The starting design was a 115-residue nanobody set against an ACB domain-containing protein from Sar.

Target sequence: MSSKAELLLLSDEDLQKKFDEAVKTVKEGPPDPSQTNETKLTVYGLYKQATVGDNSEKAPWAVKVVAKAKWDAWMKQKGKSKNEAMAEYIVNVVKGMDV

Starting nanobody: QVQLQESGGGLVQPGGSLRLSCAASGSLSRLLGVGWYRQPPGKQREWVATITSDGRTDYADSVKGRFAISRDNAKNTVYLQMNDLKPEDTAVYYCNAEGIFDESWGQGTQVTVSS

Modelled complex:
């Protein structure tokens, strides 16, 4: 299992492949009972940072509790490069990886 | 993407009760939360209640103390218990599921509160 530092040493192509596999695992794999709302939100924020970049959207109204939490989780990742966000996503999704 | 089906709507007299159900095609544990919204005749859709996947609930001021949202993870179903119904509660009620990557809406169920 790779650490974040080891993942960042990969070529862009190899890192992208691992990221795509990790995304597929979350979308198509069985539910992970160890996930909390906090970990799901972190996975969401890193996914958006990796695929879109910095959050530049208006904050939704606070009464939309889940939408606001998602917006906050993406904003928390602001400033990370695409590769850094991909590596962190993989570490958060793939069990047994060191942060 | 989870598919959602609402049921339990109908015609009820003021002061009455209804229980709405929102059945999901997959595990609720994949979601971040489920909410109920309503669209009164001639008005914009408005938020009613939310239950997060970790069990927190929140309500619009207009329904606090009368409505209760709950879930049954074994049945993949979220409920909205509506008590002390008023004519102002007349609307199409929609459930909404927020996942990590996507959002889903049901097709709606009509609630009519009429004397």
């Amino acid at each position: 299992m790779s650490s974040k530092a080891e993942l960042l040493l990969l070529s862009d192509e190899d890192l992208q492949k691992k990221f795509d596999e990790a995304v597929k695992t979350v979308k198509e794999g069985p539910p992970d009972p160890s996930q909390t709302n906090e970990t799901k939100l972190t996975v969401y924020g890193l996914y958006k940072q990796a695929t879109v970049g910095d959050n530049s959207e208006k904050a939704p109204w606070a009464v939309k509790v889940v939408a606001k939490a998602k917006w906050d989780a993406w904003m928390k990742q602001k400033g990370k490069s695409k590769n850094e966000a991909m590596a962190e996503y993989i570490v958060n999704v793939v069990k047994g990886m060191d942060v | 993407q989870v598919q959602l089906q609402e049921s339990g709507g109908g015609l009820v007299q003021p002061g009455g009760s209804l229980r709405l159900s929102c059945a999901a095609s997959g595990s609720l544990s994949r979601l971040l939360g489920v909410g109920w919204y309503r669209q009164p005749p001639g008005k914009q859709r408005e938020w009613v209640a939310t239950i997060t996947s970790d069990g927190r609930t929140d309500y619009a001021d207009s329904v606090k103390g009368r409505f209760a949202i709950s879930r049954d993870n074994a049945k993949n179903t979220v409920y909205l218990q509506m008590n002390d119904l008023k004519p102002e509660d007349t609307a199409v009620y929609y459930c909404n599921a927020e996942g990590i990557f996507d959002e889903s809406w049901g097709q709606g169920t009509q609630v009519t509160v009429s004397s």

All complexes were modeled, and every binding outcome is a prediction rather than a measurement. Residues are numbered sequentially along each chain, not by an antibody scheme.

In CDR1, the backbones of Ser29 and Leu31 hydrogen-bonded to target Lys40, Arg30 reached the target loop at Gly29 and Pro31, and Leu32 lay among target Lys40, Leu41, Val66 and Lys70. CDR2 met target Asn37, and framework Trp47 rested on target Val63. In CDR3, Glu98 and Gly99 engaged target Lys70, while Ile100 and Phe101 covered a helical surface including target Val26, Tyr44 and Tyr47. A script chose the replacements, each time modifying the best design so far, called the parent.

## Design 1: positions 30 and 53

Arg30→Lys in CDR1 and Ser53→Gly in CDR2 gave a predicted gain. Lysine kept arginine's contacts and added hydrogen bonds to the backbone of target Val26 and Lys27, where carbonyls could suit its compact charged tip. Glycine gave up serine's bonds to target Asn37 and Lys40, and binder Leu32 lost target Val66. Neither replacement could be credited alone, and the pair became the parent.

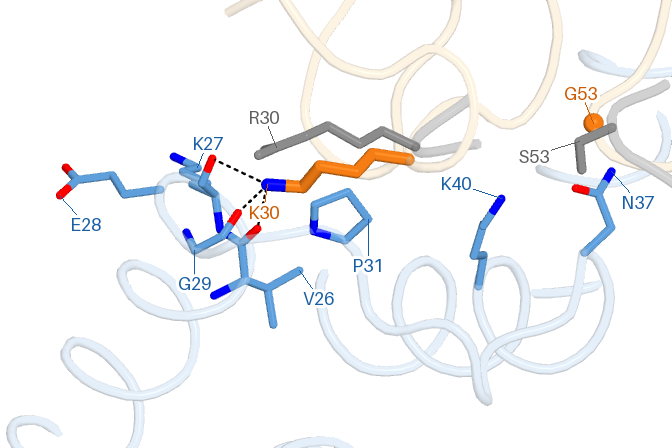
Arg30→Lys and Ser53→Gly near target Val26, Gly29 and Asn37, with old side chains gray, new ones orange and target residues blue. Here and below, any dashes link polar atoms that lie close in one sampled model; some don't hold up in repeat predictions, and the text doesn't count them.

## Design 2: positions 32 and 58

A predicted gain followed Leu32→Ile in CDR1 and Asp58→Tyr in CDR2. Isoleucine preserved leucine's contacts, including a backbone bond to target Asn37, and recovered target Val66. Tyrosine lay against target Val65, which aspartate had only grazed. Better nonpolar packing plausibly outweighed binder Asp54's lost contact with target Asn37. Both replacements were carried forward.

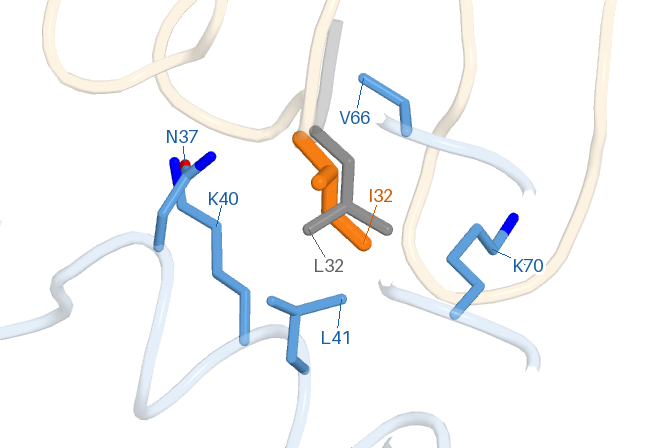
Leu32→Ile among target Asn37, Lys40, Leu41, Val66 and Lys70.

## Design 3: positions 27 and 58

Ser27→Gly in CDR1 with Tyr58→Arg produced a predicted loss. Serine's faint contact with target Pro31 disappeared, while arginine still met target Val65. These small differences explained little, although glycine may have loosened the loop. The parent was retained.

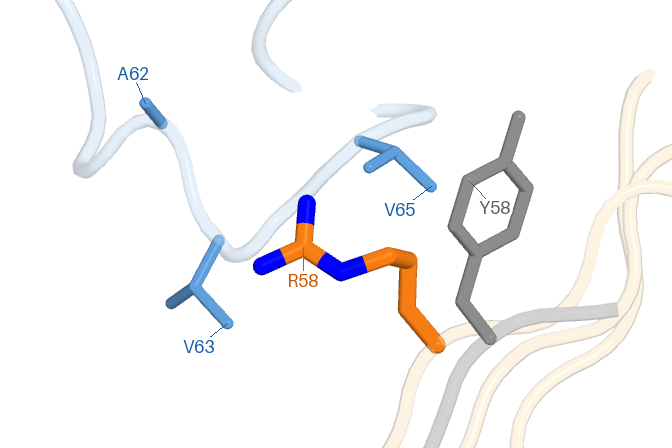
Tyr58→Arg beside target Ala62, Val63 and Val65.

## Design 4: positions 30 and 101

Combining Lys30→Arg with Phe101→Tyr in CDR3 led to a predicted loss. Arginine lacked lysine's bond to the backbone of target Lys27. Tyrosine gained a hydrogen bond to target Tyr89 but surrendered phenylalanine's contact with target Val23. The new bond apparently did not compensate, and neither replacement was kept.

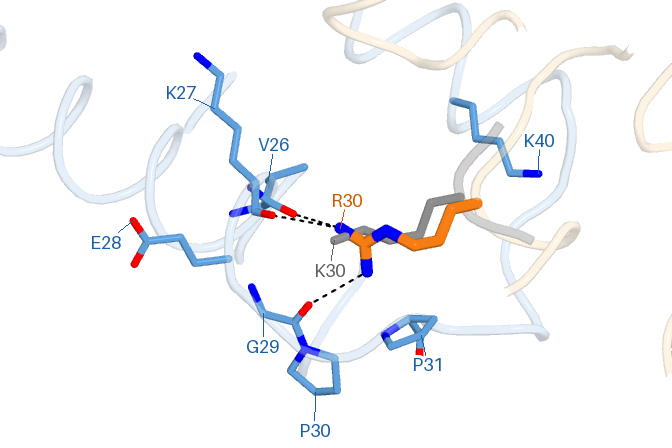
Lys30→Arg beside target Val26, Lys27, Gly29 and Pro31.

## Design 5: positions 32 and 53

Ile32→Gln and Gly53→His brought a large predicted loss. The nanobody could not be placed reliably, so its new contacts were unknown. Glutamine may have been too polar for isoleucine's site by target Leu41 and Val66, or histidine too bulky beside target Asn37. The parent stood.

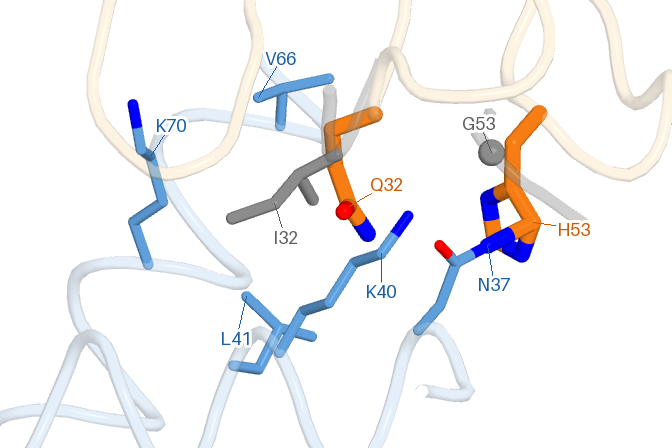
Ile32→Gln and Gly53→His with target Asn37, Leu41 and Val66.

## Design 6: positions 30 and 53

Restoring two starting residues, through Lys30→Arg and Gly53→Ser, caused a large predicted loss. Arginine stayed with target Val26 and bonded to target Gln35, but abandoned target Lys27, Gly29 and Pro31. Serine regained a bond to target Asn37. Although discarded, this reversal supported the lysine and glycine pair in a second background.

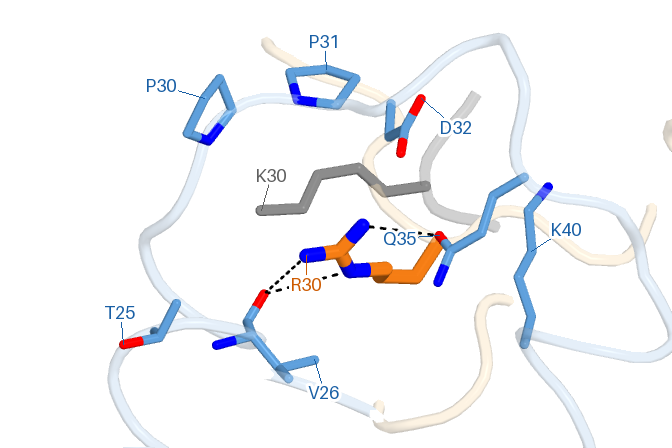
Lys30→Arg near target Val26, Pro31 and Gln35.

## Design 7: positions 30 and 98

The outcome of Lys30→Gly with Glu98→Asp in CDR3 was a predicted loss. Without a side chain, position 30 lost its bonds to the target backbone and merely brushed target Lys40. Aspartate preserved glutamate's salt bridge to target Lys70 and contact with target Val66, making the missing lysine the likelier cause. The parent was unchanged.

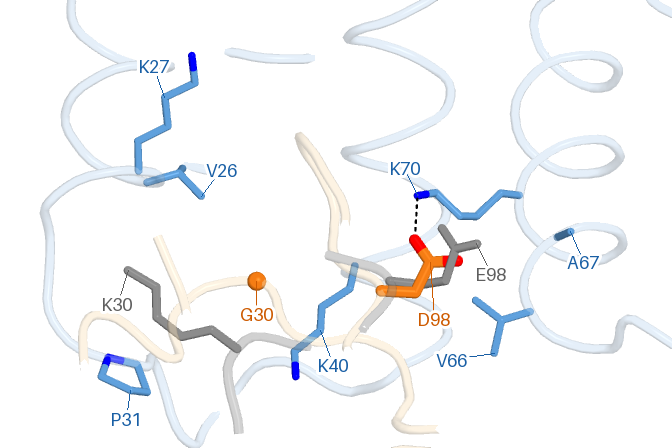
Lys30→Gly and Glu98→Asp with target Val26, Lys27, Val66 and Lys70.

## Design 8: positions 29 and 101

Ser29→Tyr in CDR1 and Phe101→His yielded a predicted gain. Tyrosine kept the backbone bond to target Lys40 and added contact with target Pro33, a natural partner for an aromatic ring. Binder Ser27 also settled against target Pro31. Histidine retained phenylalanine's contacts with target Val23, Val26, Lys27 and Tyr47 while bonding to target Tyr89, suggesting that a small polar ring could serve both purposes. This design became the parent.

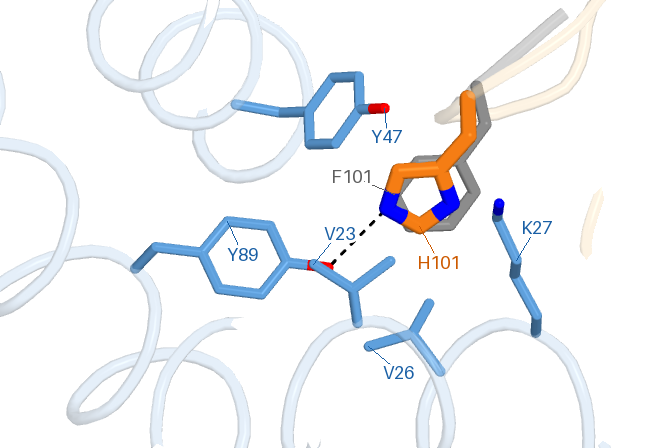
Phe101→His among target Val23, Val26, Lys27, Tyr47 and Tyr89.

## Design 9: positions 32 and 52

With Ile32→Trp and the CDR2 replacement Thr52→Leu came a large predicted loss. No dependable binding arrangement emerged. Isoleucine had fitted between target helices, and threonine had lightly touched target Asn37, Val65 and Val66, so either larger side chain might have crowded the interface. Both were dropped.

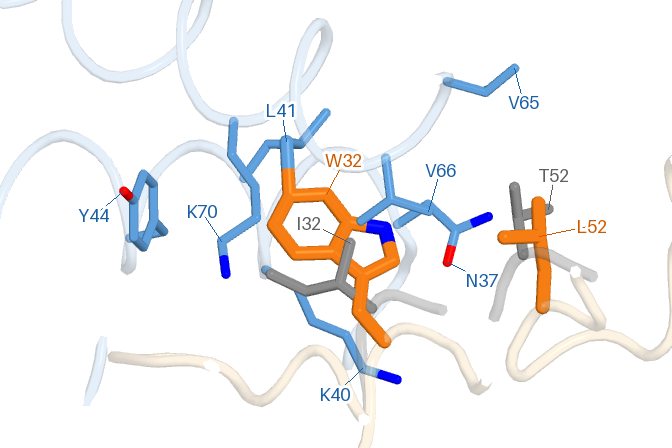
Ile32→Trp and Thr52→Leu near target Asn37, Leu41, Val65 and Val66.

## Design 10: positions 32 and 53

Ile32→Thr together with Gly53→Ser gave a predicted loss. Of isoleucine's contacts, threonine kept only target Lys40, probably being too small and polar to fill the site. Serine bonded to target Asn37 and Lys40, which glycine had only skirted, but this did not rescue the design. The parent remained.

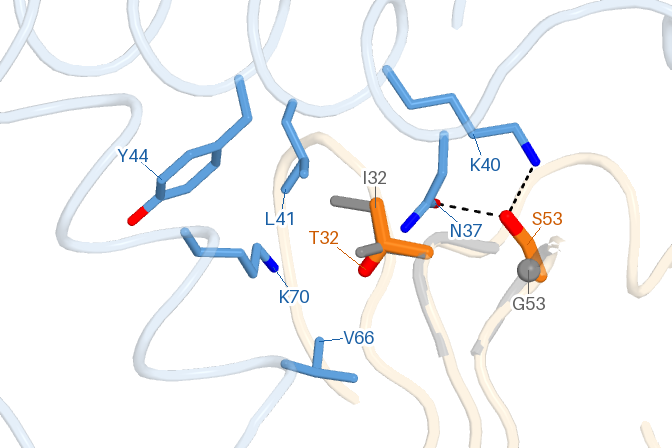
Ile32→Thr and Gly53→Ser with target Asn37, Lys40, Leu41 and Val66.

## Design 11: positions 53 and 101

A large predicted loss accompanied Gly53→Asp and His101→Arg. The modeled complex was too uncertain to interpret. Arginine may have fitted poorly where histidine's ring had met target Val23, Val26 and Tyr47, or aspartate may have crowded target Asn37. Neither was adopted.

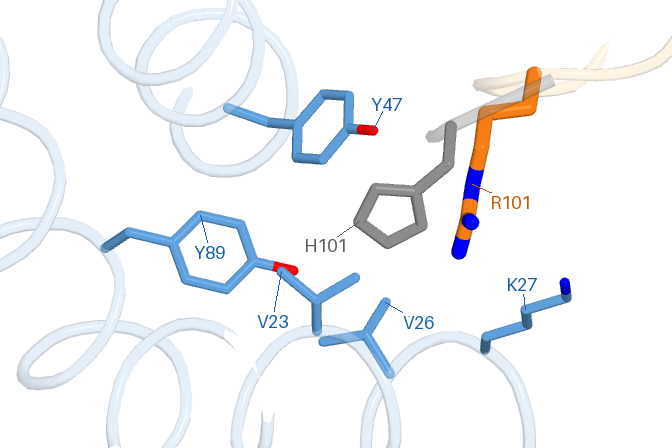
His101→Arg with target Val23, Val26, Tyr47 and Tyr89.

## Design 12: positions 52 and 58

Thr52→Asp and Tyr58→Gly left predicted binding essentially unchanged. Position 52 remained marginal, and glycine lost tyrosine's close contact with target Val65. Elsewhere, binder Ile32 exchanged target Lys40 and Val66 for Tyr44, and binder Gly99 lost its bond to target Lys70. Binder Trp47 and Thr50 gained target Lys64 and Val66, respectively, perhaps offsetting those losses. The parent was kept, though its Tyr58 appeared dispensable in this combination.

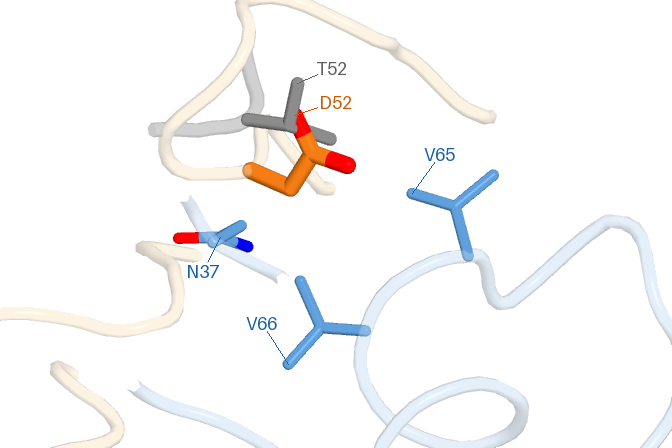
Thr52→Asp beside target Asn37, Val65 and Val66.

## Design 13: positions 32 and 101

Two tryptophans, Ile32→Trp and His101→Trp, resulted in a large predicted loss. Modeling gave no trustworthy placement. The bulky rings may have overfilled isoleucine's site by target Leu41, histidine's by target Tyr47, or both. The design was set aside.

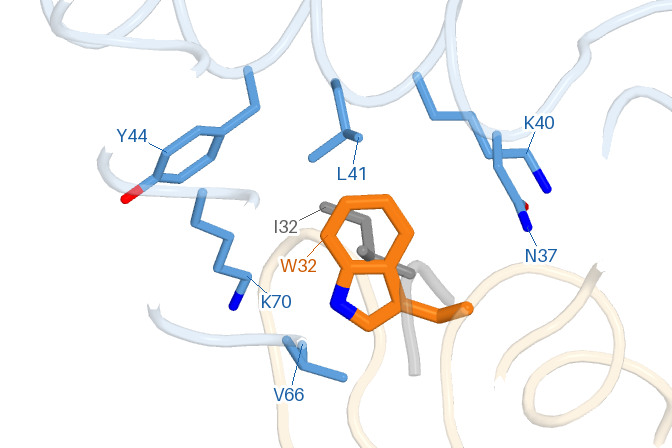
Ile32→Trp among target Lys40, Leu41, Tyr44, Val66 and Lys70.

## Design 14: positions 32 and 98

Pairing Ile32→Val with Glu98→Arg gave a predicted loss. The shorter valine no longer reached target Lys70, and arginine replaced the salt bridge to that lysine with a like charge, a plausible penalty. Binder Ile100 gained target Val26 and a backbone bond to target Lys70, while binder His101 lost target Val23. The parent stayed.

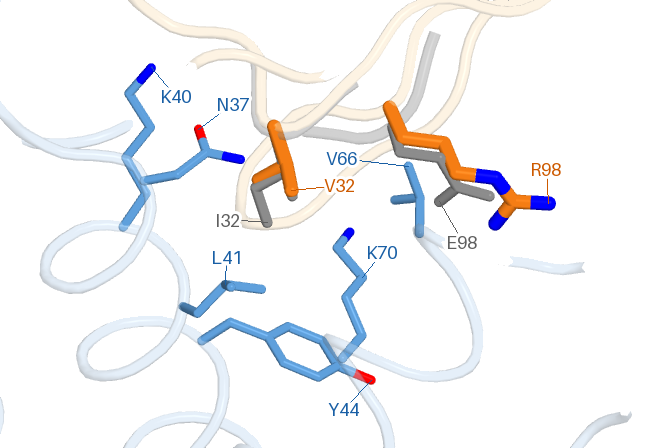
Ile32→Val and Glu98→Arg near target Leu41, Val66 and Lys70.

## Design 15: positions 53 and 101

For Gly53→Ser with His101→Tyr, the result was a predicted loss. Serine again bonded to target Asn37 and Lys40. Tyrosine matched histidine's bond to target Tyr89 but missed target Val23, as in design 4, suggesting that the longer side chain sat less well. Neither replacement was carried forward.

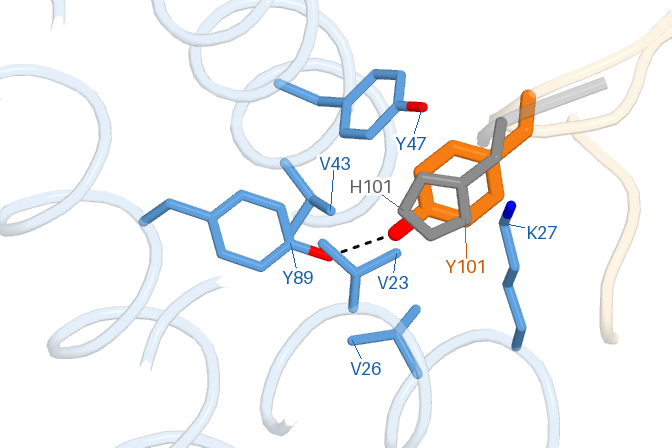
His101→Tyr with target Val23, Val26, Tyr47 and Tyr89.

## Design 16: positions 33 and 52

Gly33→Asn in CDR1 and Thr52→Val incurred a predicted loss. Asparagine pressed against target Val66, which glycine had hardly reached, while position 52 stayed peripheral. Binder Ile32 lost target Val66 and Lys70, and binder Glu98 also lost target Val66. Asparagine may have displaced these neighbors, and new contacts from binder Ile32, Thr50 and Gly53 apparently did not compensate. The parent was retained.

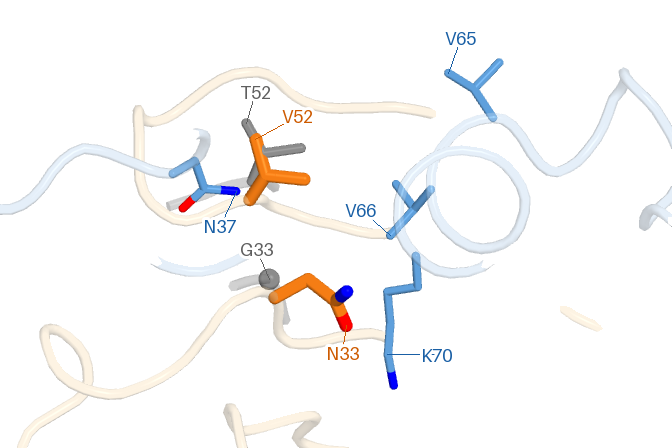
Gly33→Asn and Thr52→Val near target Asn37, Val65, Val66 and Lys70.

## The final design

Design 8 was the best overall, with a confidently modeled interface and a large predicted gain over the start. It carried Ser29→Tyr, Arg30→Lys, Leu32→Ile, Ser53→Gly, Asp58→Tyr and Phe101→His.

Final nanobody: QVQLQESGGGLVQPGGSLRLSCAASGSLYKLIGVGWYRQPPGKQREWVATITGDGRTYYADSVKGRFAISRDNAKNTVYLQMNDLKPEDTAVYYCNAEGIHDESWGQGTQVTVSS

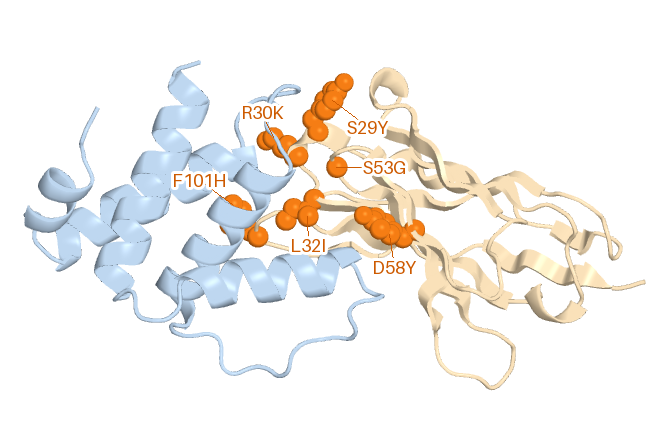
The final complex, with the target pale blue, the binder pale orange and side chains differing from the start shown as orange spheres.

Because replacements came in pairs, preferences at individual positions remained inferences. In CDR1, the predictions favored an aromatic ring at 29 against target Pro33, lysine at 30 bonding to the target backbone, and a medium, branched hydrophobic residue at 32 by target Leu41 and Val66. Backbone bonds to target Asn37 and Lys40 accompanied these side chains. In CDR3, they favored an acid at 98 facing target Lys70, and a compact polar ring at 101 reaching both target Val23 and Tyr89; Gly99 and Ile100 contributed contacts but were never varied. In CDR2, glycine was preferred at 53, while 58 appeared more tolerant.

The predictions argued against tryptophan or polar residues at 32, arginine or glycine at 30, a positive charge at 98, larger side chains at 101, and added side chains at 33 or 53. Extra hydrogen bonds did not reliably help, and the favored designs generally added contacts while preserving nonpolar packing.